# Side-chain replacements in a nanobody against a DUF6017 protein

## The starting design and how it sits

The starting design is a 124-residue nanobody (VHH) modelled against a mostly helical surface of a DUF6017 domain-containing protein from *Faecalibacterium prausnitzii*.

Target: MLLRACPDDEDTIYQIVDLLVDTCSTKRKLLRVAGDDKPAEVVRSRFMKLNADHIRFVLKCLAESTAPVRNIKQYLLAALYNAPTTMQRYYQNQTNHDLLNRG

Starting nanobody: QVQLVETGGGLVQPGGSLRLSCAASGFESIFDITGWARQVPGKGLEWVSYITIVGIAYYQSSVKGRFTISRDNAKSTVYLQMNSLKPEDTAVYYCARGDLLRGVRRGGIPFEYWGQGTQVTVSS

Here is the predicted structure of the unmutated complex.
């Protein structure tokens, strides 16, 4: 479904799935995410909760980025790791804005 | 609880087409796959195709280019369009659910949950 809705992102979506599978299959105890070493079990737990909406959100963030992405894998790891929180905060801010503007 | 219900099997001549449908209920993470395996008469069970919730599709080499898997998340349904059917495609086709994080049974992703199966017969 996501590939049909976002055909221009096909390569990035494949990269995301490959990255997630590789990350969640690792035997390492620590994983570097957003410049910090994090327990692999914590990272894996976060990624197991991702859904298609989170992936769509990460693609939106990448498309809206104006800065060069020098390490796409590290960018995606950080964005995916934070997506459940960042997406919730983003849409909560839009909802509050809409409610205040509409009365 | 995962429930998988297949429809669309039948008898078709070589070169013909069939479309299998699988109503697949239950929660699905980004790592879950839904797809198809088949039991060929006199042979073991083999995976055919599977697709993720984000639409990434995988195909066994013997069906690549002839079969297309797709999904409609609004209807919770996965489809297998089978074109250019050959007698060797004759099998019971099972809808199945599995997980990308697990090893594959024999070079693919293992399926964990299974439907009842639907017969596909390709014969003149």
């Amino acid at each position: 479904m996501l590939l049909r809705a976002c055909p221009d992102d096909e390569d990035t979506i494949y990269q995301i799935v490959d990255l997630l599978v590789d990350t969640c299959s690792t035997k390492r105890k620590l994983l570097r995410v957003a410049g910090d070493d994090k327990p692999a079990e914590v990272v894996r737990s976060r990624f197991m909760k991702l859904n298609a909406d989170h992936i769509r959100f990460v693609l939106k963030c990448l498309a809206e980025s104006t800065a060069p992405v020098r390490n796409i894998k590290q960018y995606l790891l950080a964005a995916l790791y934070n997506a459940p929180t960042t997406m919730q905060r983003y849409y909560q801010n839009q909802t509050n804005h809409d409610l205040l503007n509409r009365g | 609880q995962v429930q998988l219900v297949e429809t669309g099997g039948g008898l078709v001549q070589p070169g013909g087409s069939l479309r299998l449908s699988c109503a697949a209920s239950g929660f699905e993470s980004i790592f879950d796959i839904t797809g198809w395996a088949r039991q060929v008469p006199g042979k073991g069970l083999e995976w055919v195709s599977y697709i993720t919730i984000v639409g990434i599709a995988y195909y066994q080499s013997s069906v690549k280019g002839r079969f297309t898997i797709s999904r409609d998340n609004a209807k919770s349904t996965v489809y297998l369009q089978m074109n250019s059917l050959k007698p060797e495609d004759t099998a019971v086709y099972y809808c199945a659910r599995g997980d990308l994080l697990r090893g594959v049974r024999r070079g693919g992703i293992p399926f964990e949950y299974w439907g009842q199966g639907t017969q596909v017969t390709v014969s003149s």

All structures and outcomes here are computational predictions, untested by experiment. Numbering runs sequentially along each chain and follows no antibody scheme.

The interface is largely hydrophobic. In CDR1, Ile30 rests against target Leu20, Leu50 and Ile55, while Phe31 covers target Leu20, Val21, Cys24, Phe47 and Met48. In CDR2, Val54 meets target Leu2 and Ala52, and Ile56 lies along target Ile13, Tyr14 and Val17. CDR3 brings Leu100 and Leu101 to the area around target Val21, and framework residues Arg71 and Asn73 reach the target's N-terminus.

Each trial makes one replacement in the current lead, the best design so far.

## Trial 1: F31S

F31S, in CDR1, is expected to reduce affinity. Phe31 spans the nonpolar patch around target Leu20 and Met48, and with serine the nanobody has no reliable placement. A small polar side chain probably leaves too much of that patch uncovered.

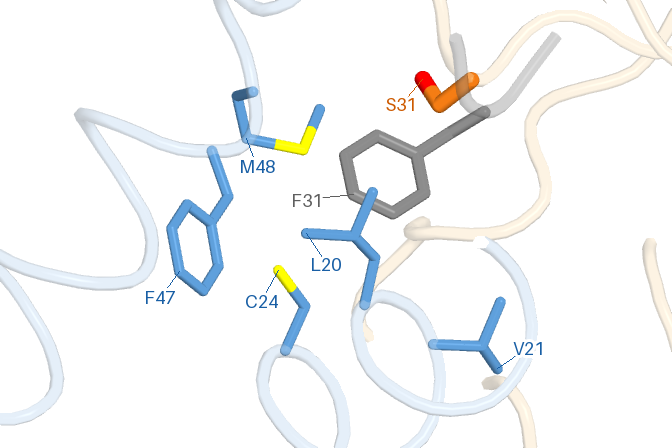
F31S overlaid on the earlier pose, with the old side chain in gray, the new one in orange, and target Leu20, Val21, Cys24, Phe47 and Met48 in blue. Only one of the repeated predictions is pictured each time, with dashes for its possible hydrogen bonds; the text goes by what most predictions agree on, which may be fewer bonds.

## Trial 2: L101N

In CDR3, L101N is expected to hurt. Leucine touches target Val21, Cys24 and Met48, whereas the asparagine variant cannot be positioned with confidence. The two residues are similar in size, so the likely problem is an amide facing a surface with few hydrogen-bond partners.

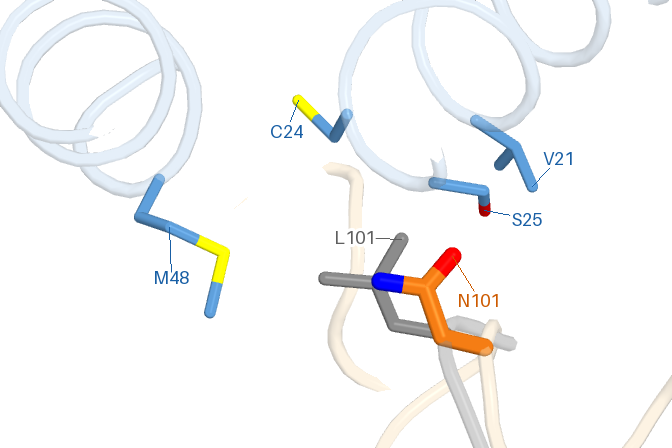
L101N beside target Val21, Cys24, Ser25 and Met48.

## Trial 3: I53R

Lower affinity is expected from I53R in CDR2. Ile53 only grazes target Met1, yet arginine leaves the binding mode uncertain. So light a contact does not explain the result, though arginine's length or charge may be hard to accommodate.

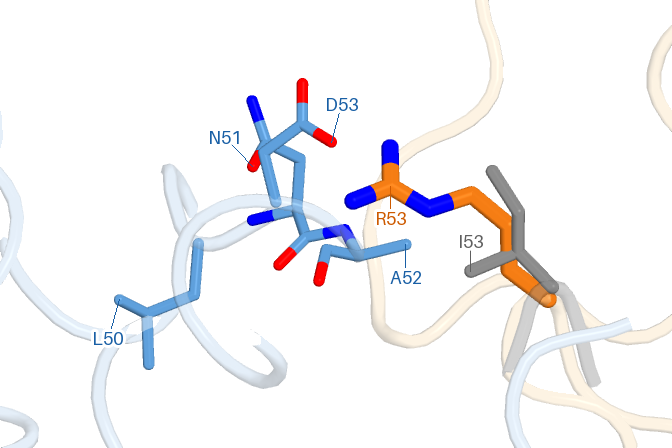
I53R overlaid on the earlier pose, with target Leu50, Asn51, Ala52 and Asp53.

## Trial 4: I30Q

The CDR1 replacement I30Q is expected to hurt. Ile30 sits among target Leu20, Leu50 and Ile55, and no dependable complex emerges with glutamine. Burying its amide among aliphatic side chains would probably cost hydrogen bonds to water without replacing them.

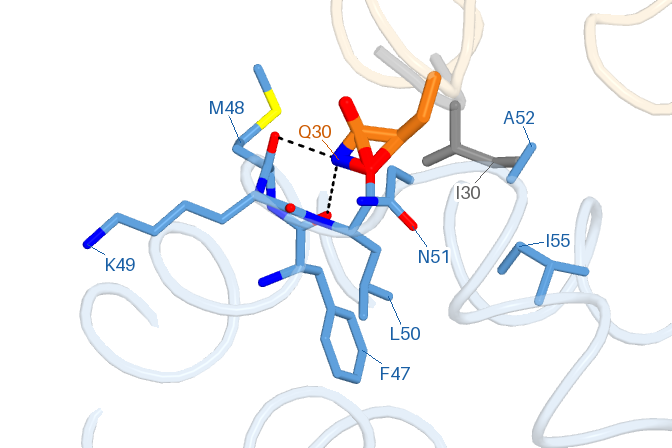
I30Q with target Phe47 through Ala52, and Ile55.

## Trial 5: L101R

L101R puts arginine in CDR3 and is expected to reduce affinity. Leucine's fit against target Val21, Cys24 and Met48 gives way to an unresolved pose. Together with the asparagine result, this suggests that the site prefers a hydrocarbon side chain to a polar or charged one.

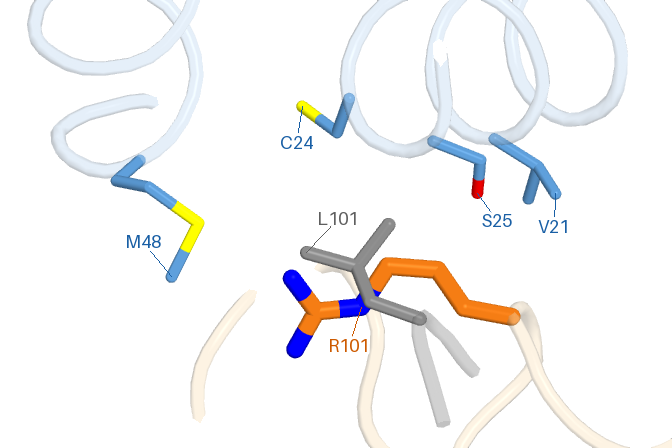
L101R near target Val21, Cys24, Ser25 and Met48.

## Trial 6: V54R

Changing CDR2 with V54R is expected to hurt. Val54 nestles against target Leu2 and Ala52 and shares a backbone hydrogen bond with target Leu3. The arginine variant docks unconvincingly, perhaps because a long charged side chain cannot fit where the backbones come so close. The starting design remains the current lead.

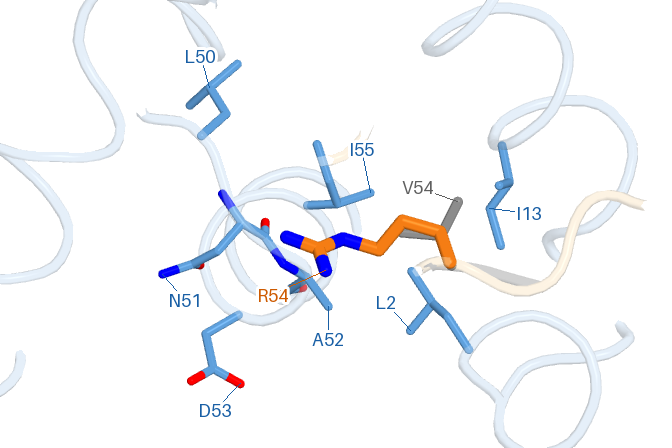
V54R overlaid on the earlier pose, among target residues including Leu2, Ile13, Ala52 and Ile55.

## Trial 7: F31L

F31L, in CDR1, is expected to enhance affinity greatly, and the variant becomes the current lead. Leucine keeps the contacts with target Leu20 and Met48 but gives up those with Val21, Cys24 and Phe47. Elsewhere, binder Ile30 gains target Val17, and binder Ile56 loses target Ile13.

Leucine preserves the hydrophobic character that serine lacks, and it may let the loop settle more comfortably than a rigid ring does. Touching more of the target does not necessarily mean fitting it better.

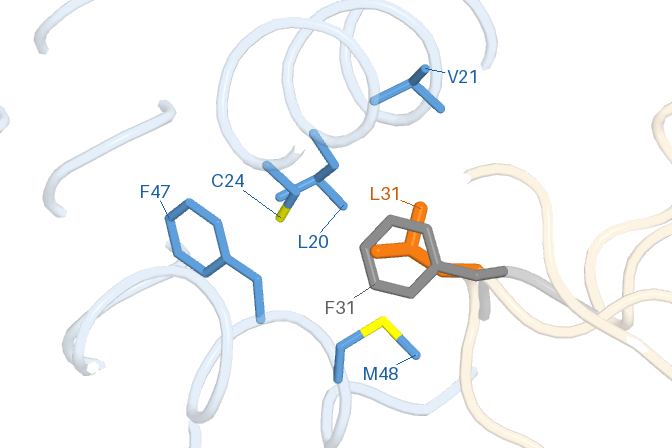
F31L against target Leu20, Val21, Cys24, Phe47 and Met48.

## Trial 8: S29F

The CDR1 replacement S29F is expected to reduce affinity sharply. Ser29 hydrogen-bonds to the backbone of target Met48 and leans on Lys49, while the phenylalanine variant has no trustworthy pose. Its ring cannot make that bond and adds bulk, either of which may matter in this version of the loop.

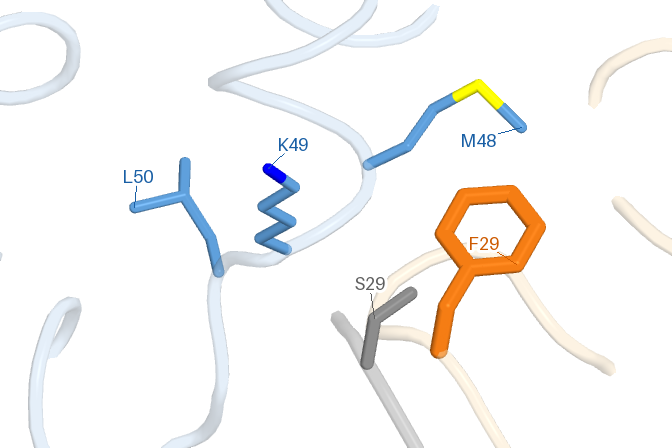
S29F beside target Met48, Lys49 and Leu50.

## Trial 9: I56V

Shortening a CDR2 side chain with I56V is expected to hurt. Valine still meets target Tyr14 and Val17, as isoleucine does, but the backbone hydrogen bond between binder Val54 and target Leu3 disappears. The cost may therefore come from a small shift in the surrounding loop.

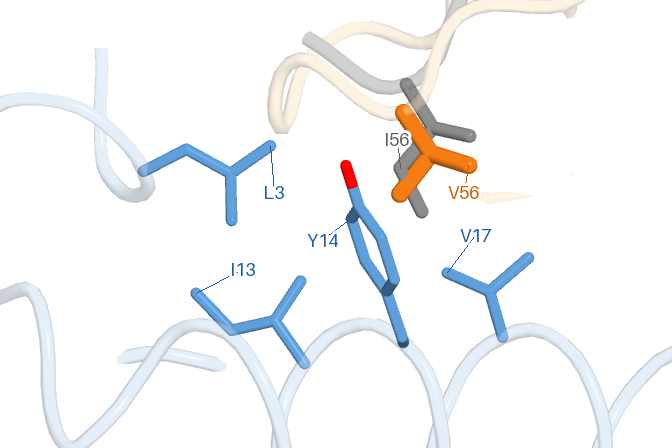
I56V with target Leu3, Ile13, Tyr14 and Val17.

## Trial 10: I30V

I30V, in CDR1, is expected to help, and it joins F31L in the current lead. Valine retains the backbone hydrogen bond with target Leu50 and the packing against Leu50 and Ile55. It lets go of target Val17 and Leu20 and picks up Asn51. A smaller branched residue that stays nonpolar, unlike glutamine, may seat better against this target loop.

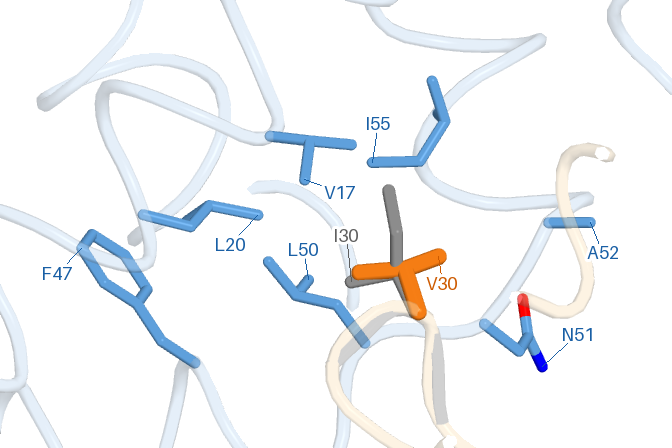
I30V among target residues including Val17, Leu20, Leu50, Asn51 and Ile55.

## Trial 11: D99F

Affinity is expected to fall with D99F in CDR3. Asp99 lies against target Met48, but phenylalanine finds no lasting contact with the target. Binder Arg105 also ceases to sit near target Arg44, and any relief of that charge repulsion appears insufficient to compensate. A hydrophobic ring presumably offers little unless it reaches a partner.

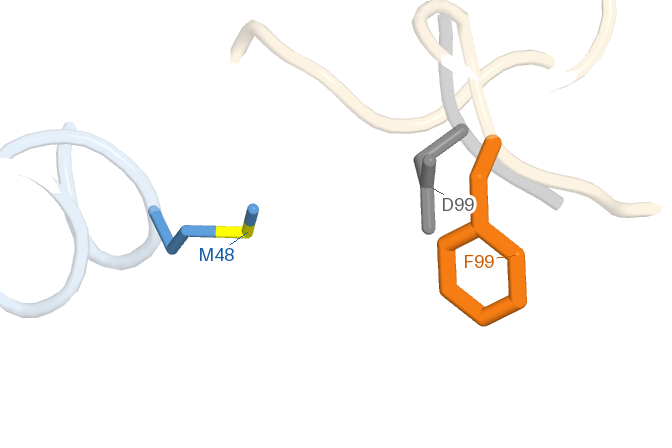
D99F and target Met48.

## Trial 12: L31M

In CDR1, L31M is expected to reduce affinity. Methionine keeps target Leu20 and Met48 and adds Val21 and Cys24, while binder Leu101 gains target Met48. These added contacts do not explain the loss. Ordering a flexible methionine may carry a cost, or leucine's compact shape may simply fit better, as the comparison with phenylalanine also suggests.

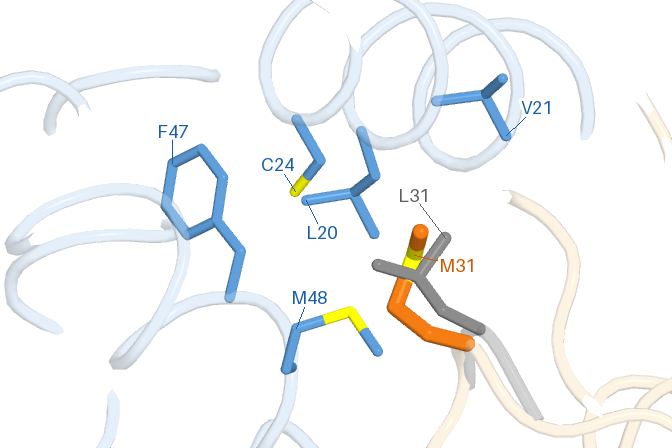
L31M against target Leu20, Val21, Cys24, Phe47 and Met48.

## Trial 13: L100Y

The CDR3 replacement L100Y is expected to hurt badly. Leu100 rests on target Val21, and with tyrosine the nanobody's position becomes uncertain. A long, flat ring with a polar tip may be a poor match for this nonpolar spot on the helix.

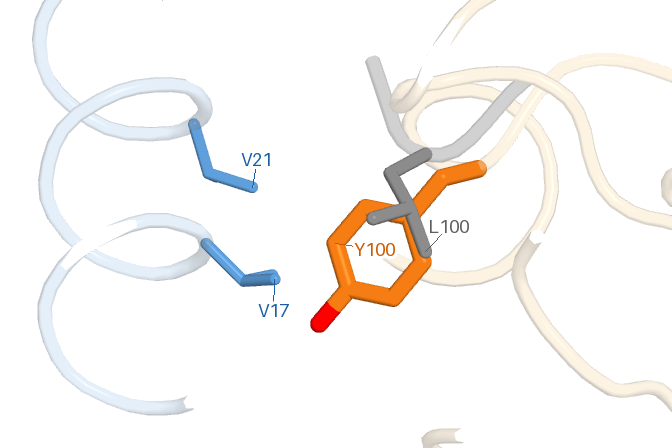
L100Y near target Val17 and Val21.

## Trial 14: L100H

A large drop in affinity is expected from L100H at the same CDR3 position. Histidine maintains leucine's contact with target Val21, and binder Arg105 is no longer close to target Arg44, so the contacts offer no clear cause. Tyrosine and histidine are both rings bearing polar groups, which suggests that an aliphatic side chain suits this site better.

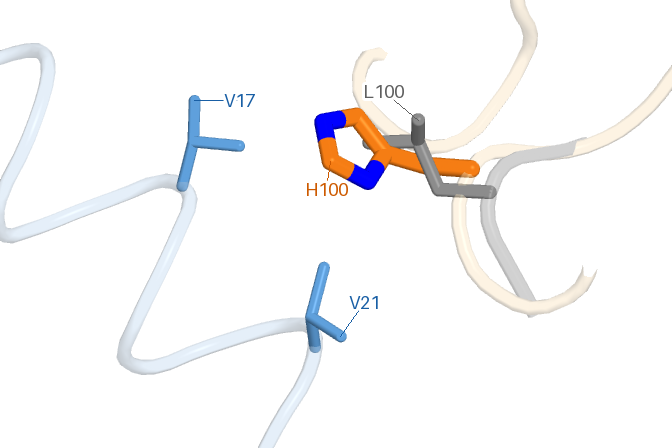
L100H beside target Val17 and Val21.

## Trial 15: V54E

V54E introduces an acid into CDR2 and is expected to reduce affinity greatly. In the current lead, Val54 touches target Leu2, Ile13 and Ala52 and holds its backbone bond to Leu3. Glutamate yields no well-defined complex. Since arginine also fares poorly here, burying a charge of either sign is the likely difficulty.

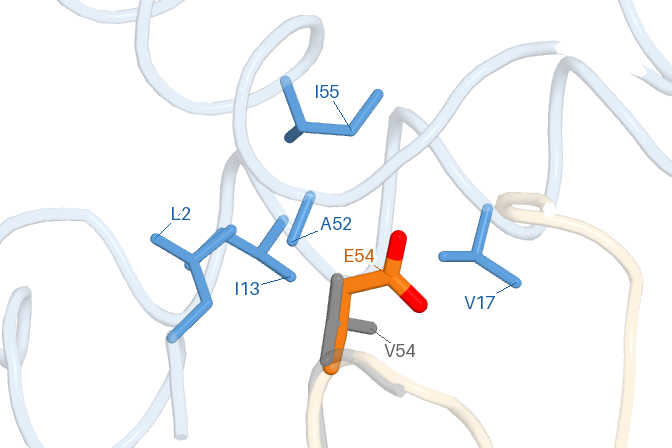
V54E overlaid on the earlier pose, with target Leu2, Ile13, Val17, Ala52 and Ile55.

## Trial 16: S29Y

The CDR1 replacement S29Y is expected to enhance affinity, and it is carried forward with I30V and F31L. Tyrosine trades serine's hydrogen bond to the target Met48 backbone for packing along Met48, Lys49 and Leu50. Binder Leu101 also gains target Met48.

The broader packing may account for the gain, but the contrast with S29F calls for care, because neither ring bulk nor the lost bond can be prohibitive in itself. Tyrosine has an extra hydroxyl, and it sits next to binder Val30 where phenylalanine has Ile30. Either difference could matter, and these trials do not separate them.

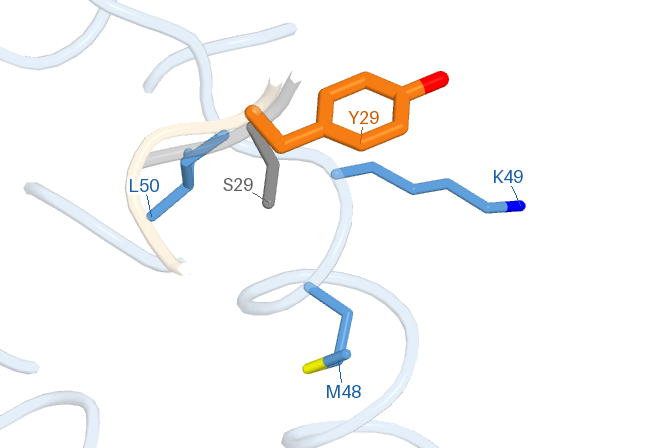
S29Y beside target Met48, Lys49 and Leu50.

## Trial 17: I56V

Repeated on the current lead, I56V in CDR2 is expected to leave affinity about the same, and it is not kept. Both side chains contact target Tyr14 and Val17. Binder Phe27 gains target Asn51, and binder Val54 gains target Ile55. This time the backbone bond to target Leu3 survives, which may be why the earlier penalty is absent.

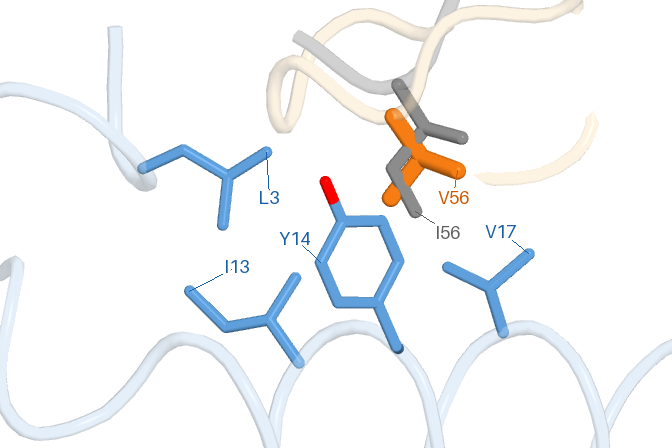
I56V near target Leu3, Ile13, Tyr14 and Val17.

## Trial 18: V104T

V104T, in CDR3, is expected to make little difference, so valine stays. Val104 only brushes target Val21 and Ser25, and the similarly shaped threonine brushes Val21 alone. Binder Arg105 loses its proximity to target Arg44 without evident benefit. The position is probably peripheral enough to tolerate a hydroxyl.

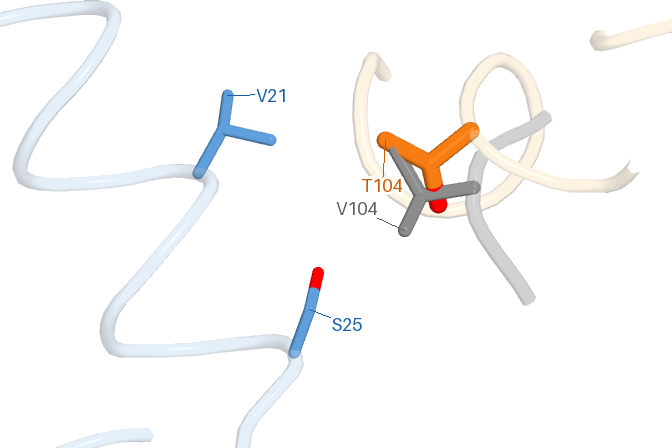
V104T with target Val21 and Ser25.

## The final design: S29Y, I30V and F31L

The best design overall comes from trial 16 and differs from the start only in CDR1. Its interface is predicted with confidence, and its expected affinity is far higher than that of the starting nanobody.

Final nanobody: QVQLVETGGGLVQPGGSLRLSCAASGFEYVLDITGWARQVPGKGLEWVSYITIVGIAYYQSSVKGRFTISRDNAKSTVYLQMNSLKPEDTAVYYCARGDLLRGVRRGGIPFEYWGQGTQVTVSS

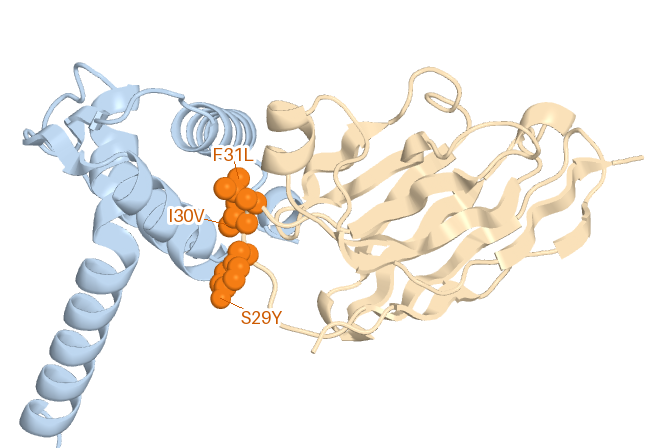
The whole final complex, with the target in pale blue, the binder in pale orange, and the S29Y, I30V and F31L side chains as orange spheres.

## What this target wants from a binder

The predictions favor compact aliphatic side chains on the target's hydrophobic face. In CDR1, that means leucine at position 31 against target Leu20 and Met48, and valine at 30 against target Leu50 and Ile55, with a backbone hydrogen bond to Leu50. Alongside these, tyrosine at 29 is favored for covering target Met48 through Leu50.

In CDR2, the favored arrangement keeps Val54 and its backbone bond to target Leu3. Isoleucine is the safer choice at 56, against target Tyr14 and Val17, since valine matches it in only one background. In CDR3, Leu100 and Leu101 cover the area around target Val21, while position 104 accepts valine or threonine.

The predictions disfavor charge at binder position 54, arginine at 53 or 101, and the polar residues tried at 30, 31 and 101. They also disfavor tyrosine or histidine at 100, phenylalanine at 99, and phenylalanine at 29, at least beside Ile30. At 31, both phenylalanine and methionine reach more of the target than leucine yet are expected to bind less well, so shape appears to matter more there than reach.